# Supplementary note: antibody recognition of the C-terminal domain of an archaeal Wzt protein

The site examined here poses a mixed chemical problem. Nonpolar and aromatic side chains on strands (Leu56, Leu70, Trp98, Ile102) lie near acidic ones (Asp63, Glu68, Glu96) and a lysine (Lys65), while two loops, around residues 16–24 and 103–108, offer exposed backbone. A binder must cover the greasy patches, answer the charges and satisfy the loops' polar groups together.

Target, C-terminal domain of the Wzt protein: MQKSWFISESDLKTTGSALNVQMENMSLTVQVNAGESLYGNFIGSVRIHISTVYGLIAFYIDDIKKKELLFNNYDSERMTMQILVGNLTSGTHVIEIWWSVITTNPGPTVYCKAPSLLAQTLIE

The binder was an antibody Fv. H: marks its heavy chain and L: its light chain, each numbered sequentially; residues without a prefix belong to the target. All structures and all effects on binding reported here were computed by a prediction model, and none was measured in a laboratory.

Starting design, heavy and light chains: VH: EVQLVQSGAEVKKPGASVKVSCKASGFDIEEYRMHWVRQRPGQGLEWIGWIYNRISLTMFDPKFQGKARITVDASISTAYLELSRLRSDDTAVYYCSRDDYRYWGQGTLVTVSS VL: AVVMTQTPLSLPVTLGQPASISCKSSQSLQVNGGNNALNWFQQRPGQSPKRLIYLASRRSSGVPDRFSGSGSGTDFTLKISRVEAEDLGVYYCWQSYQNTITFGQGTKLEIK

Co-folded model of the target and the binder:
Amino acid sequence: MQKSWFISESDLKTTGSALNVQMENMSLTVQVNAGESLYGNFIGSVRIHISTVYGLIAFYIDDIKKKELLFNNYDSERMTMQILVGNLTSGTHVIEIWWSVITTNPGPTVYCKAPSLLAQTLIE
Amino acid sequence: EVQLVQSGAEVKKPGASVKVSCKASGFDIEEYRMHWVRQRPGQGLEWIGWIYNRISLTMFDPKFQGKARITVDASISTAYLELSRLRSDDTAVYYCSRDDYRYWGQGTLVTVSS
Amino acid sequence: AVVMTQTPLSLPVTLGQPASISCKSSQSLQVNGGNNALNWFQQRPGQSPKRLIYLASRRSSGVPDRFSGSGSGTDFTLKISRVEAEDLGVYYCWQSYQNTITFGQGTKLEIK
Repeated sequence: MQKSWFISESDLKTTGSALNVQMENMSLTVQVNAGESLYGNFIGSVRIHISTVYGLIAFYIDDIKKKELLFNNYDSERMTMQILVGNLTSGTHVIEIWWSVITTNPGPTVYCKAPSLLAQTLIE
Repeated sequence: EVQLVQSGAEVKKPGASVKVSCKASGFDIEEYRMHWVRQRPGQGLEWIGWIYNRISLTMFDPKFQGKARITVDASISTAYLELSRLRSDDTAVYYCSRDDYRYWGQGTLVTVSS
Repeated sequence: AVVMTQTPLSLPVTLGQPASISCKSSQSLQVNGGNNALNWFQQRPGQSPKRLIYLASRRSSGVPDRFSGSGSGTDFTLKISRVEAEDLGVYYCWQSYQNTITFGQGTKLEIK
């Protein structure tokens, strides 16, 4: 039996944080049974205010970073990021999106519009 | 298992330089910012700077700009802190940490005395 | 730069009793009206710092549930519901909101 969890938002989200912070509301508490893998999918329209700066966006499971992507696009672009994670203990897990700005410049901000997060359990 | 193992204690004279190493295992050192923090005797923590070697970017507290240098040798999974023109008030324990501050090195005592 | 101010700087305690430490920042650490980029370390004597709390209220793995963090914006609190001998040491708050990191001065938790 496949299980799915989903959250989406219409708001514009921003951060100027130099360390990874959890993207507001992009957090799902999921249940994983023995023999299952956890699939994650994130979609959001991302951009950076300044072209010489990188944004970082990442999947976290149980407070551990599993995958990250860097972006530096000045114009808004639709980003998709996926993971598939096996060998999780049976029980409750938390899958989240975290993000930050990689910069030495004062004041840059990364933006994400209309983010969504999907999680699914899959039989291995 | 994630570990950060630092080089041993150093004794230096004023005006010298020191290079402290921090060997990482259990993660890709290029996928995290690596931070350096010091703690002078009887005092609190002071942030020195970070390196994100994936894009060769460093950031320092203004107090350490021009005094500290942070590098990574990814081939041996090791971060370095180099301090130049040492003074007696640079005597401290120096720590490396991963950017989530979940994992810390054991600390390296650098003593600067004449 | 963001200034972090802890009170008290020294906190004498009796084992088994609660303890509370305050941290104030010179500007809001709230991100997008939700998360707060405020964190707490514990440093036992002679040891490296250990992360206790992140995002103001989340406990790190392996941290006992007698530790809790709360607050938002500029005012944050770390509480220990019942102090144990292993809890003695120095506690630091720190912010990760900007591209710089700043620490509070530390609060030394010690036996009365």

Each trial altered the parent sequence, meaning the best design up to that point.

## Trial 1: H:R33W

H:Arg33, in CDR-H1, hydrogen-bonded through its side chain to Ser100 and to the backbones of Ala18 and Val101. The mutation put a large, mostly nonpolar tryptophan there. It was computed to be unfavorable, and the parent sequence stayed. The model gave no reliable placement for H:Trp33; a likely reason is that tryptophan could not replace arginine's several hydrogen bonds.

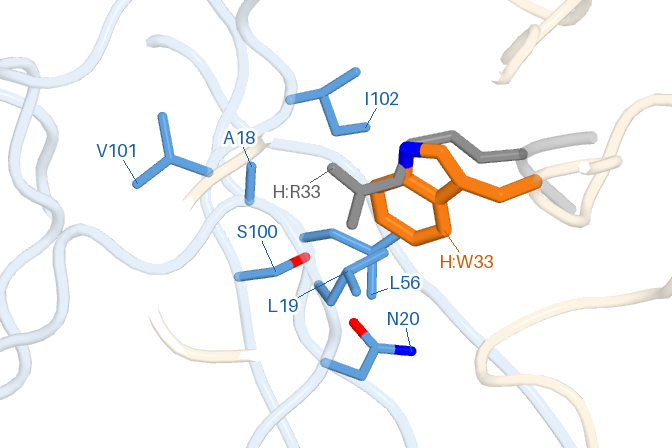
Close-up of H:R33W, with the old side chain in gray, the new one in orange and target residues, including Ala18, Ser100 and Val101, in blue. Only one of the repeated predictions is pictured each time, with dashes for its possible hydrogen bonds; the discussion ignores those that don't recur across predictions.

## Trial 2: H:I55V + L:G33N + L:N99R

H:Ile55 in CDR-H2 packed against Tyr54 and Ile102. L:Gly33 in CDR-L1 made only marginal contact with Glu24, and L:Asn99 in CDR-L3 hydrogen-bonded to the backbone of Asn105. Together the mutations were expected to enhance affinity, and the triple mutant became the parent sequence. H:Val55 kept Tyr54 but not Ile102, L:Asn33 remained marginal, and L:Arg99 lay against Asn105 and Pro106. H:Leu57 lost its contacts with Thr103 and Thr104. The longer arginine may have covered more of the loop, but the three contributions cannot be separated.

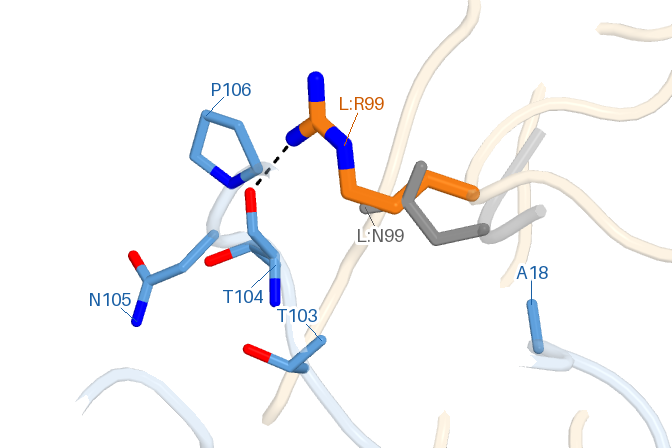
Close-up of L:N99R, with target residues Thr103, Thr104, Asn105 and Pro106.

## Trial 3: H:R33A + H:V55K

In this parent, H:Arg33 hydrogen-bonded to Ser100 and the Ala18 backbone and packed on Leu19 and Ile102; H:Val55 packed on Tyr54. The predicted effect of the pair was strongly negative, so the parent sequence was retained. Neither new residue could be placed with confidence. Alanine has no side-chain polar group to replace arginine's hydrogen bonds, which probably contributed, though the share due to H:Lys55 is unknown.

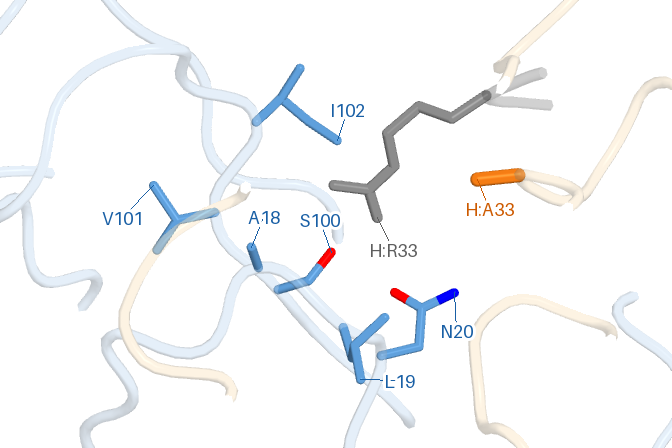
Close-up of H:R33A, with target residues Ala18, Leu19, Ser100 and Ile102.

## Trial 4: H:V55P + L:Y54P + L:R99Y

H:Val55 touched Tyr54. L:Tyr54, a framework residue, hydrogen-bonded to Asp63 and packed on it and on Trp98, while L:Arg99 rested on Asn105 and Pro106. The combination was predicted to be very harmful and was not carried forward. No dependable contacts emerged for any of the three replacements. One plausible factor is that proline at L:54 lacks the hydroxyl and aromatic ring that had served Asp63 and Trp98.

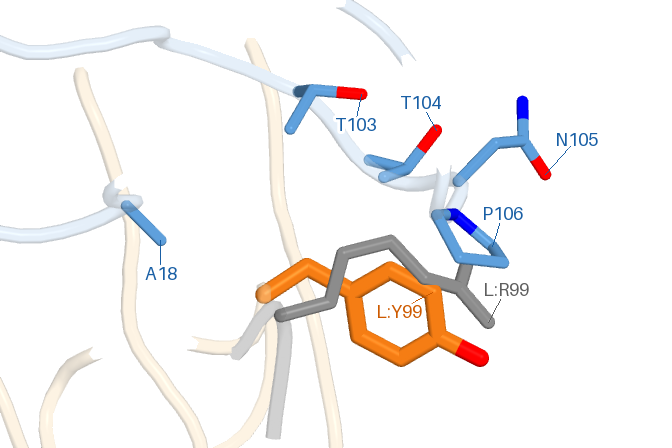
Close-up of L:R99Y, with target residues Thr103, Thr104, Asn105 and Pro106.

## Trial 5: H:Y32R + H:R33H + H:V55F

H:Tyr32 in CDR-H1 packed on Lys65, beside H:Arg33 with its hydrogen bonds to Ser100 and the Ala18 backbone; H:Val55 again met Tyr54. Affinity was expected to be greatly reduced, and the parent sequence stood. The model left all three new side chains unresolved. Arginine at H:32 would bring positive charge towards Lys65, a possible source of repulsion, but the trial does not isolate it.

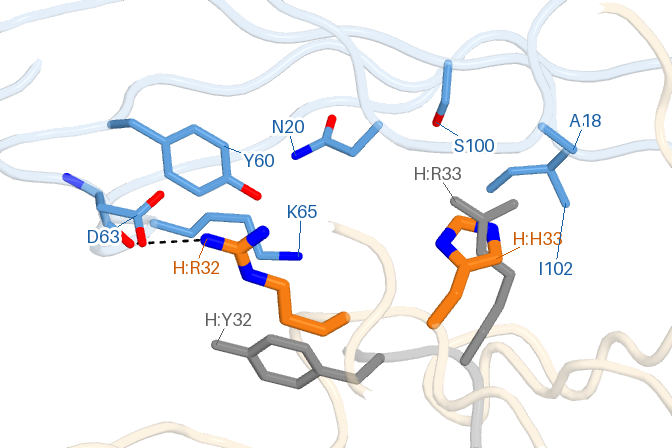
Close-up of H:Y32R and H:R33H, with target residues Ala18, Asp63, Lys65 and Ser100.

## Trial 6: H:V55Y + L:I101L

H:Val55 packed on Tyr54, and L:Ile101 in CDR-L3 packed on Leu19. This pair was computed to be highly unfavorable, leaving the parent sequence in place. Neither replacement had a trustworthy position. Tyrosine is much bulkier than valine and may have fitted poorly, whereas leucine for isoleucine is a milder change; the contacts settle neither point.

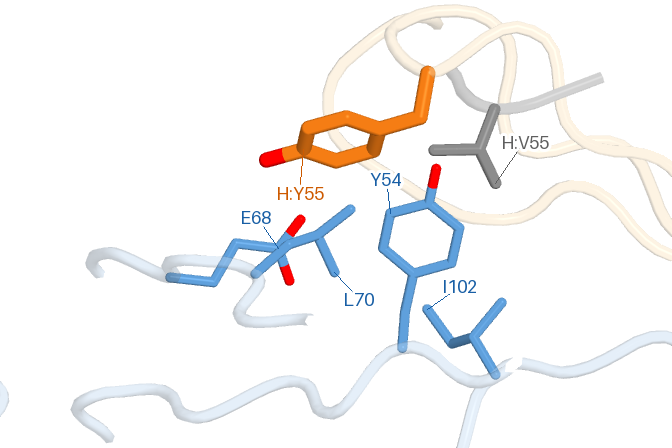
Close-up of H:V55Y, with target residues Tyr54, Glu68, Leu70 and Ile102.

## Trial 7: H:L57V

H:Leu57, in CDR-H2, packed on Val53. Its replacement by valine was predicted to be helpful, and H:L57V joined the parent sequence. H:Val57 now packed on Ile102 and Thr103, and L:Arg99 added a contact with Gly107. In exchange, H:Arg33 lost Ile102, L:Leu55 lost Val21 and L:Tyr97 lost Ser17. The smaller side chain, still nonpolar, perhaps suited the Ile102 surface better.

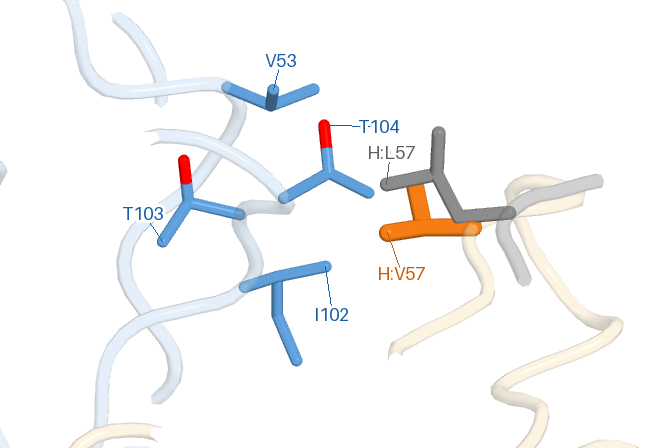
Close-up of H:L57V, with target residues Val53, Ile102, Thr103 and Thr104.

## Trial 8: H:R33W

The tryptophan was tested again in the new background, where H:Arg33 hydrogen-bonded to Ser100 and the backbones of Ala18 and Val101 and packed on Leu19. The predicted effect was negative and large; the parent sequence was kept. Again H:Trp33 had no clear placement, and the loss of arginine's polar contacts remains the simplest inference.

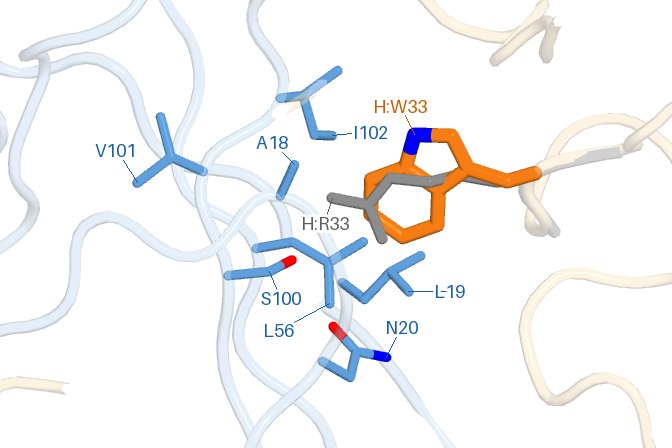
Close-up of H:R33W in the later parent, with target residues Ala18, Leu19, Ser100 and Val101.

## Trial 9: H:Y101F

H:Tyr101, in CDR-H3, only grazed Leu19. Removing its hydroxyl was predicted to be harmless, with no real gain, so the parent sequence was unchanged. H:Phe101 made no lasting contact with the target, and L:Arg99 lost Gly107 and Pro108. A residue touching so little probably had little to lose.

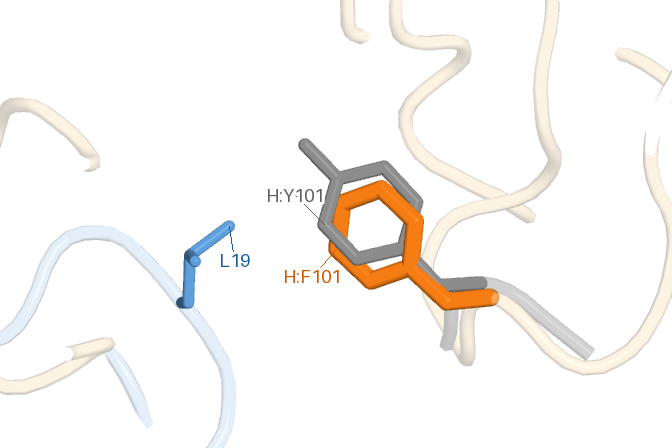
Close-up of H:Y101F, with target residue Leu19.

## Trial 10: H:D100L + H:R102Q

Both positions lie in CDR-H3. H:Asp100 had no stable target contact, while H:Arg102 formed a salt bridge with Asp63. The double mutation was computed to be favorable and was carried into the parent sequence. H:Leu100 packed on Leu19, Asn20, Tyr60 and Trp98, and H:Gln102 hydrogen-bonded to the Asp63 backbone. L:Tyr97 gained packing on Ser17 and a backbone-to-backbone hydrogen bond with Ala18; L:Tyr54 lost its hydrogen bond to Asp63, and L:Arg99 lost Gly107 and Pro108. New nonpolar burial may have outweighed the lost salt bridge, though the two mutations were never separated.

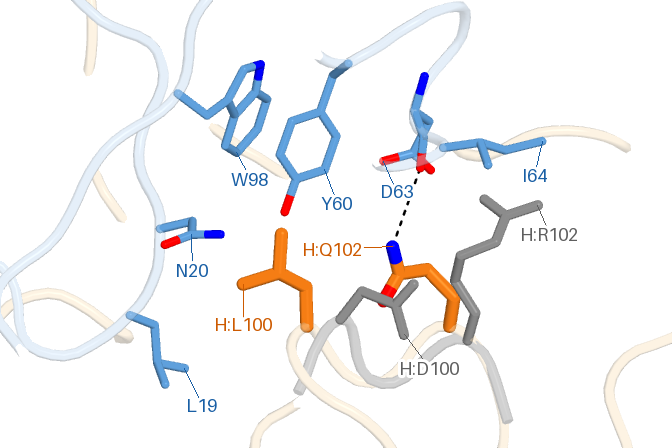
Close-up of H:D100L and H:R102Q, with target residues Leu19, Tyr60, Asp63 and Trp98.

## Trial 11: H:R33W + L:N33Q + L:R99Y

H:Arg33 kept its hydrogen bonds to Ser100 and the Ala18 and Val101 backbones, L:Asn33 was marginal to Glu24, and L:Arg99 packed on Pro106 and hydrogen-bonded to the Asn105 backbone. Together the changes were expected to reduce affinity, and the parent sequence remained. This time H:Trp33 was resolved, packing on Leu19, Asn20, Leu56 and Ile102. L:Gln33 packed on Glu24, and L:Tyr99 on Thr104, Asn105 and Pro106. Added nonpolar contact apparently did not make up for the missing hydrogen bonds, although blame cannot be divided here.

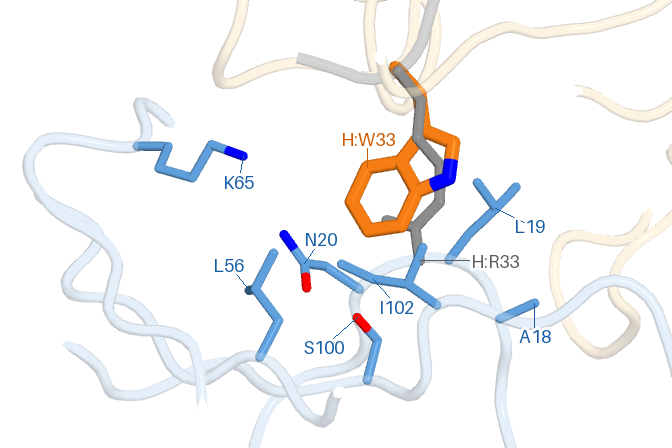
Close-up of H:R33W within the triple mutant, with target residues Leu19, Asn20, Leu56 and Ile102.

## Trial 12: H:V55K + L:V31L + L:N32S

H:Val55 packed on Tyr54. In CDR-L1, L:Val31 packed on Val21, and L:Asn32 packed on Glu24 and hydrogen-bonded to the Gln22 backbone. The predicted effect was severely negative, and the parent sequence was preserved. None of the new residues settled into a credible position. Serine's shorter side chain might not reach as asparagine did, but no single mutation can be held responsible.

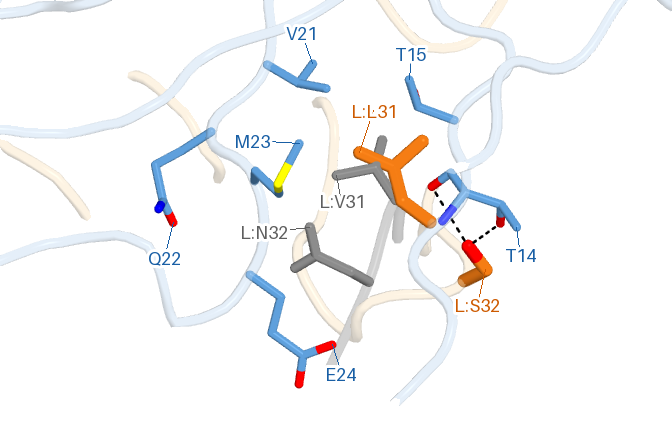
Close-up of L:V31L and L:N32S, with target residues Val21, Gln22 and Glu24.

## Trial 13: H:R33W

The same tryptophan was now tried alone in the parent containing H:Leu100. H:Arg33 still held Ser100 and the Ala18 and Val101 backbones, and packed on Leu19. The mutation was predicted to be harmful and was dropped. H:Trp33 packed on Leu19, Asn20 and Leu56, but H:Tyr52 lost Leu70 and H:Leu100 lost Tyr60. With tryptophan well placed, lost hydrogen bonding again seems the likeliest cause.

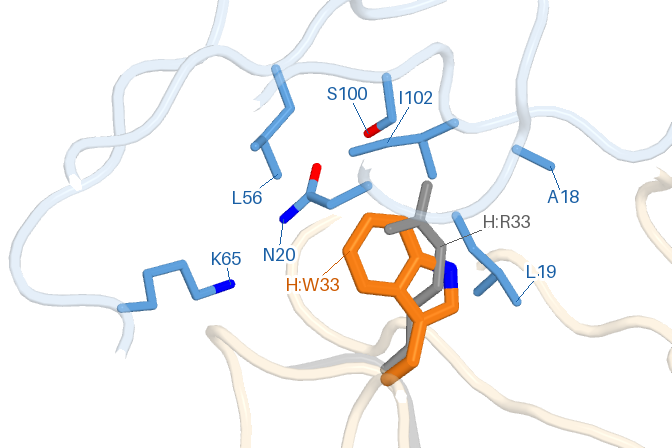
Close-up of H:R33W in the parent with H:Leu100, with target residues Leu19, Asn20, Leu56 and Ser100.

## Trial 14: L:R58K

L:Arg58, in CDR-L2, formed a salt bridge with Glu96. Lysine preserved the positive charge, yet the change was computed to be unfavorable and the parent sequence held. The salt bridge was still present, so the contacts do not explain the result; arginine's larger charged group may simply suit the site better.

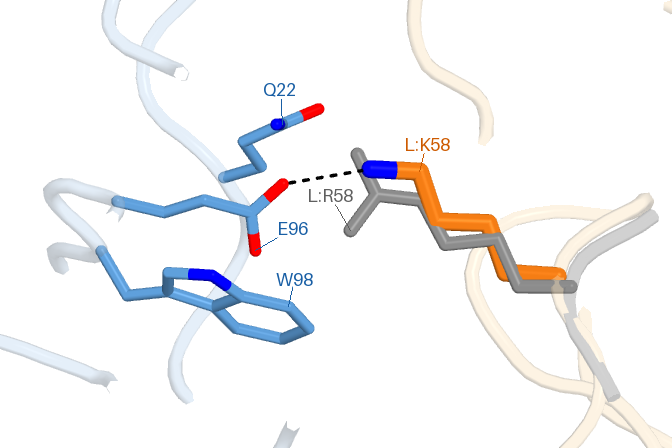
Close-up of L:R58K, with target residues Gln22, Glu96 and Trp98.

## Trial 15: L:A37L + L:S96R + L:Y97L

L:Ala37 in CDR-L1 was marginal to Val21. In CDR-L3, L:Ser96 packed on Leu19 and hydrogen-bonded through its backbone to Ser17, while L:Tyr97 packed on Ser17 and shared a backbone-to-backbone hydrogen bond with Ala18. The set was predicted to be very harmful and was rejected. L:Leu37 packed on Val21 and L:Arg96 hydrogen-bonded to the Asn20 backbone, but L:Leu97 had no firm contact, and H:His35 and H:Leu100 both lost Leu19. Disruption of the light chain's backbone pairing is a reasonable explanation, without identifying the mutation at fault.

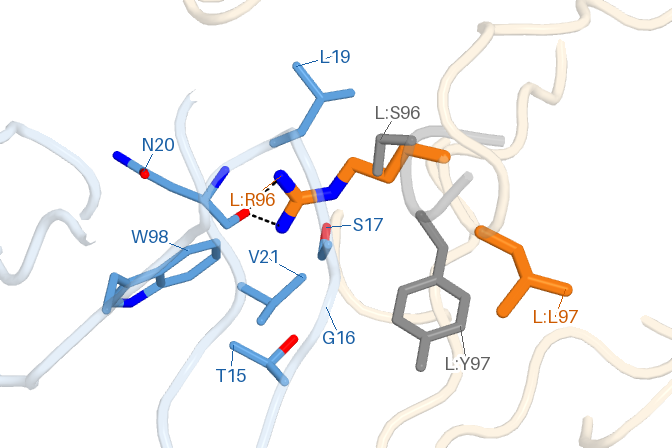
Close-up of L:S96R and L:Y97L, with target residues Ser17, Leu19, Asn20 and Val21.

## Trial 16: L:V31D + L:T100L

L:Val31 packed on Val21, and L:Thr100 in CDR-L3 had no steady contact. The pair was predicted to be harmless, neither better nor worse, and the parent sequence stayed. L:Asp31 came only marginally near Thr15 and Val21, and L:Leu100 still touched nothing. L:Asn33 gained a hydrogen bond to the Thr14 backbone and L:Tyr54 one to Asp63, which may have offset the weakened packing.

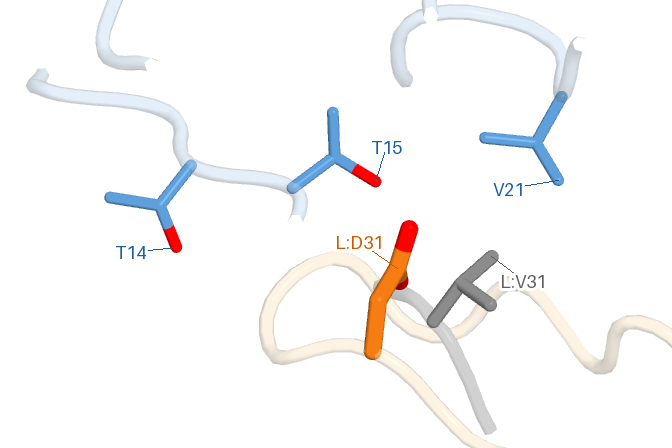
Close-up of L:V31D, with target residues Thr14, Thr15 and Val21.

## The best design and what this target wants

The overall best was the parent sequence established in trial 10, carrying H:I55V, H:L57V, H:D100L, H:R102Q, L:G33N and L:N99R. It was predicted to be far better than the starting design, with a confidently modelled interface.

Final design, heavy and light chains: VH: EVQLVQSGAEVKKPGASVKVSCKASGFDIEEYRMHWVRQRPGQGLEWIGWIYNRVSVTMFDPKFQGKARITVDASISTAYLELSRLRSDDTAVYYCSRDLYQYWGQGTLVTVSS VL: AVVMTQTPLSLPVTLGQPASISCKSSQSLQVNNGNNALNWFQQRPGQSPKRLIYLASRRSSGVPDRFSGSGSGTDFTLKISRVEAEDLGVYYCWQSYQRTITFGQGTKLEIK

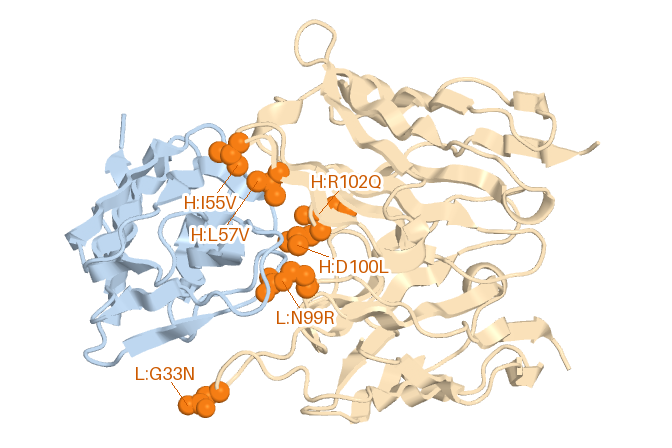
The whole final complex, with the target in pale blue, the binder in pale orange and the side chains that differ from the start as orange spheres.

The predictions most clearly favor arginine at H:33, where it can hydrogen-bond to Ser100 and nearby backbone while packing on Leu19. Tryptophan lost there in every trial, including three in which it was the only change; alanine and histidine also lost, but in company.

Beside Tyr54 and Ile102, they favor compact nonpolar side chains. Valine at H:57 gained on its own. Valine at H:55 arrived in a favorable set, and sets replacing it with lysine, proline, phenylalanine or tyrosine all fared badly, though none tested it alone. Leucine at H:100 appears to suit the patch formed by Leu19, Tyr60 and Trp98, with glutamine at H:102 as its untested partner in credit.

On the light chain, arginine at L:58 is preferred to lysine opposite Glu96, so matching charge alone is not enough. Arginine at L:99 seems suited to the Asn105–Pro106 loop, and L:Ser96 and L:Tyr97 are best left to hold Ser17 and Ala18, but evidence at all three comes from combined mutations. H:Tyr101 tolerates loss of its hydroxyl, and L:Val31 tolerated aspartate alongside L:T100L.

What to avoid, on these predictions, is trading H:Arg33's hydrogen bonds for nonpolar bulk, or altering several contact residues at once without testing each alone.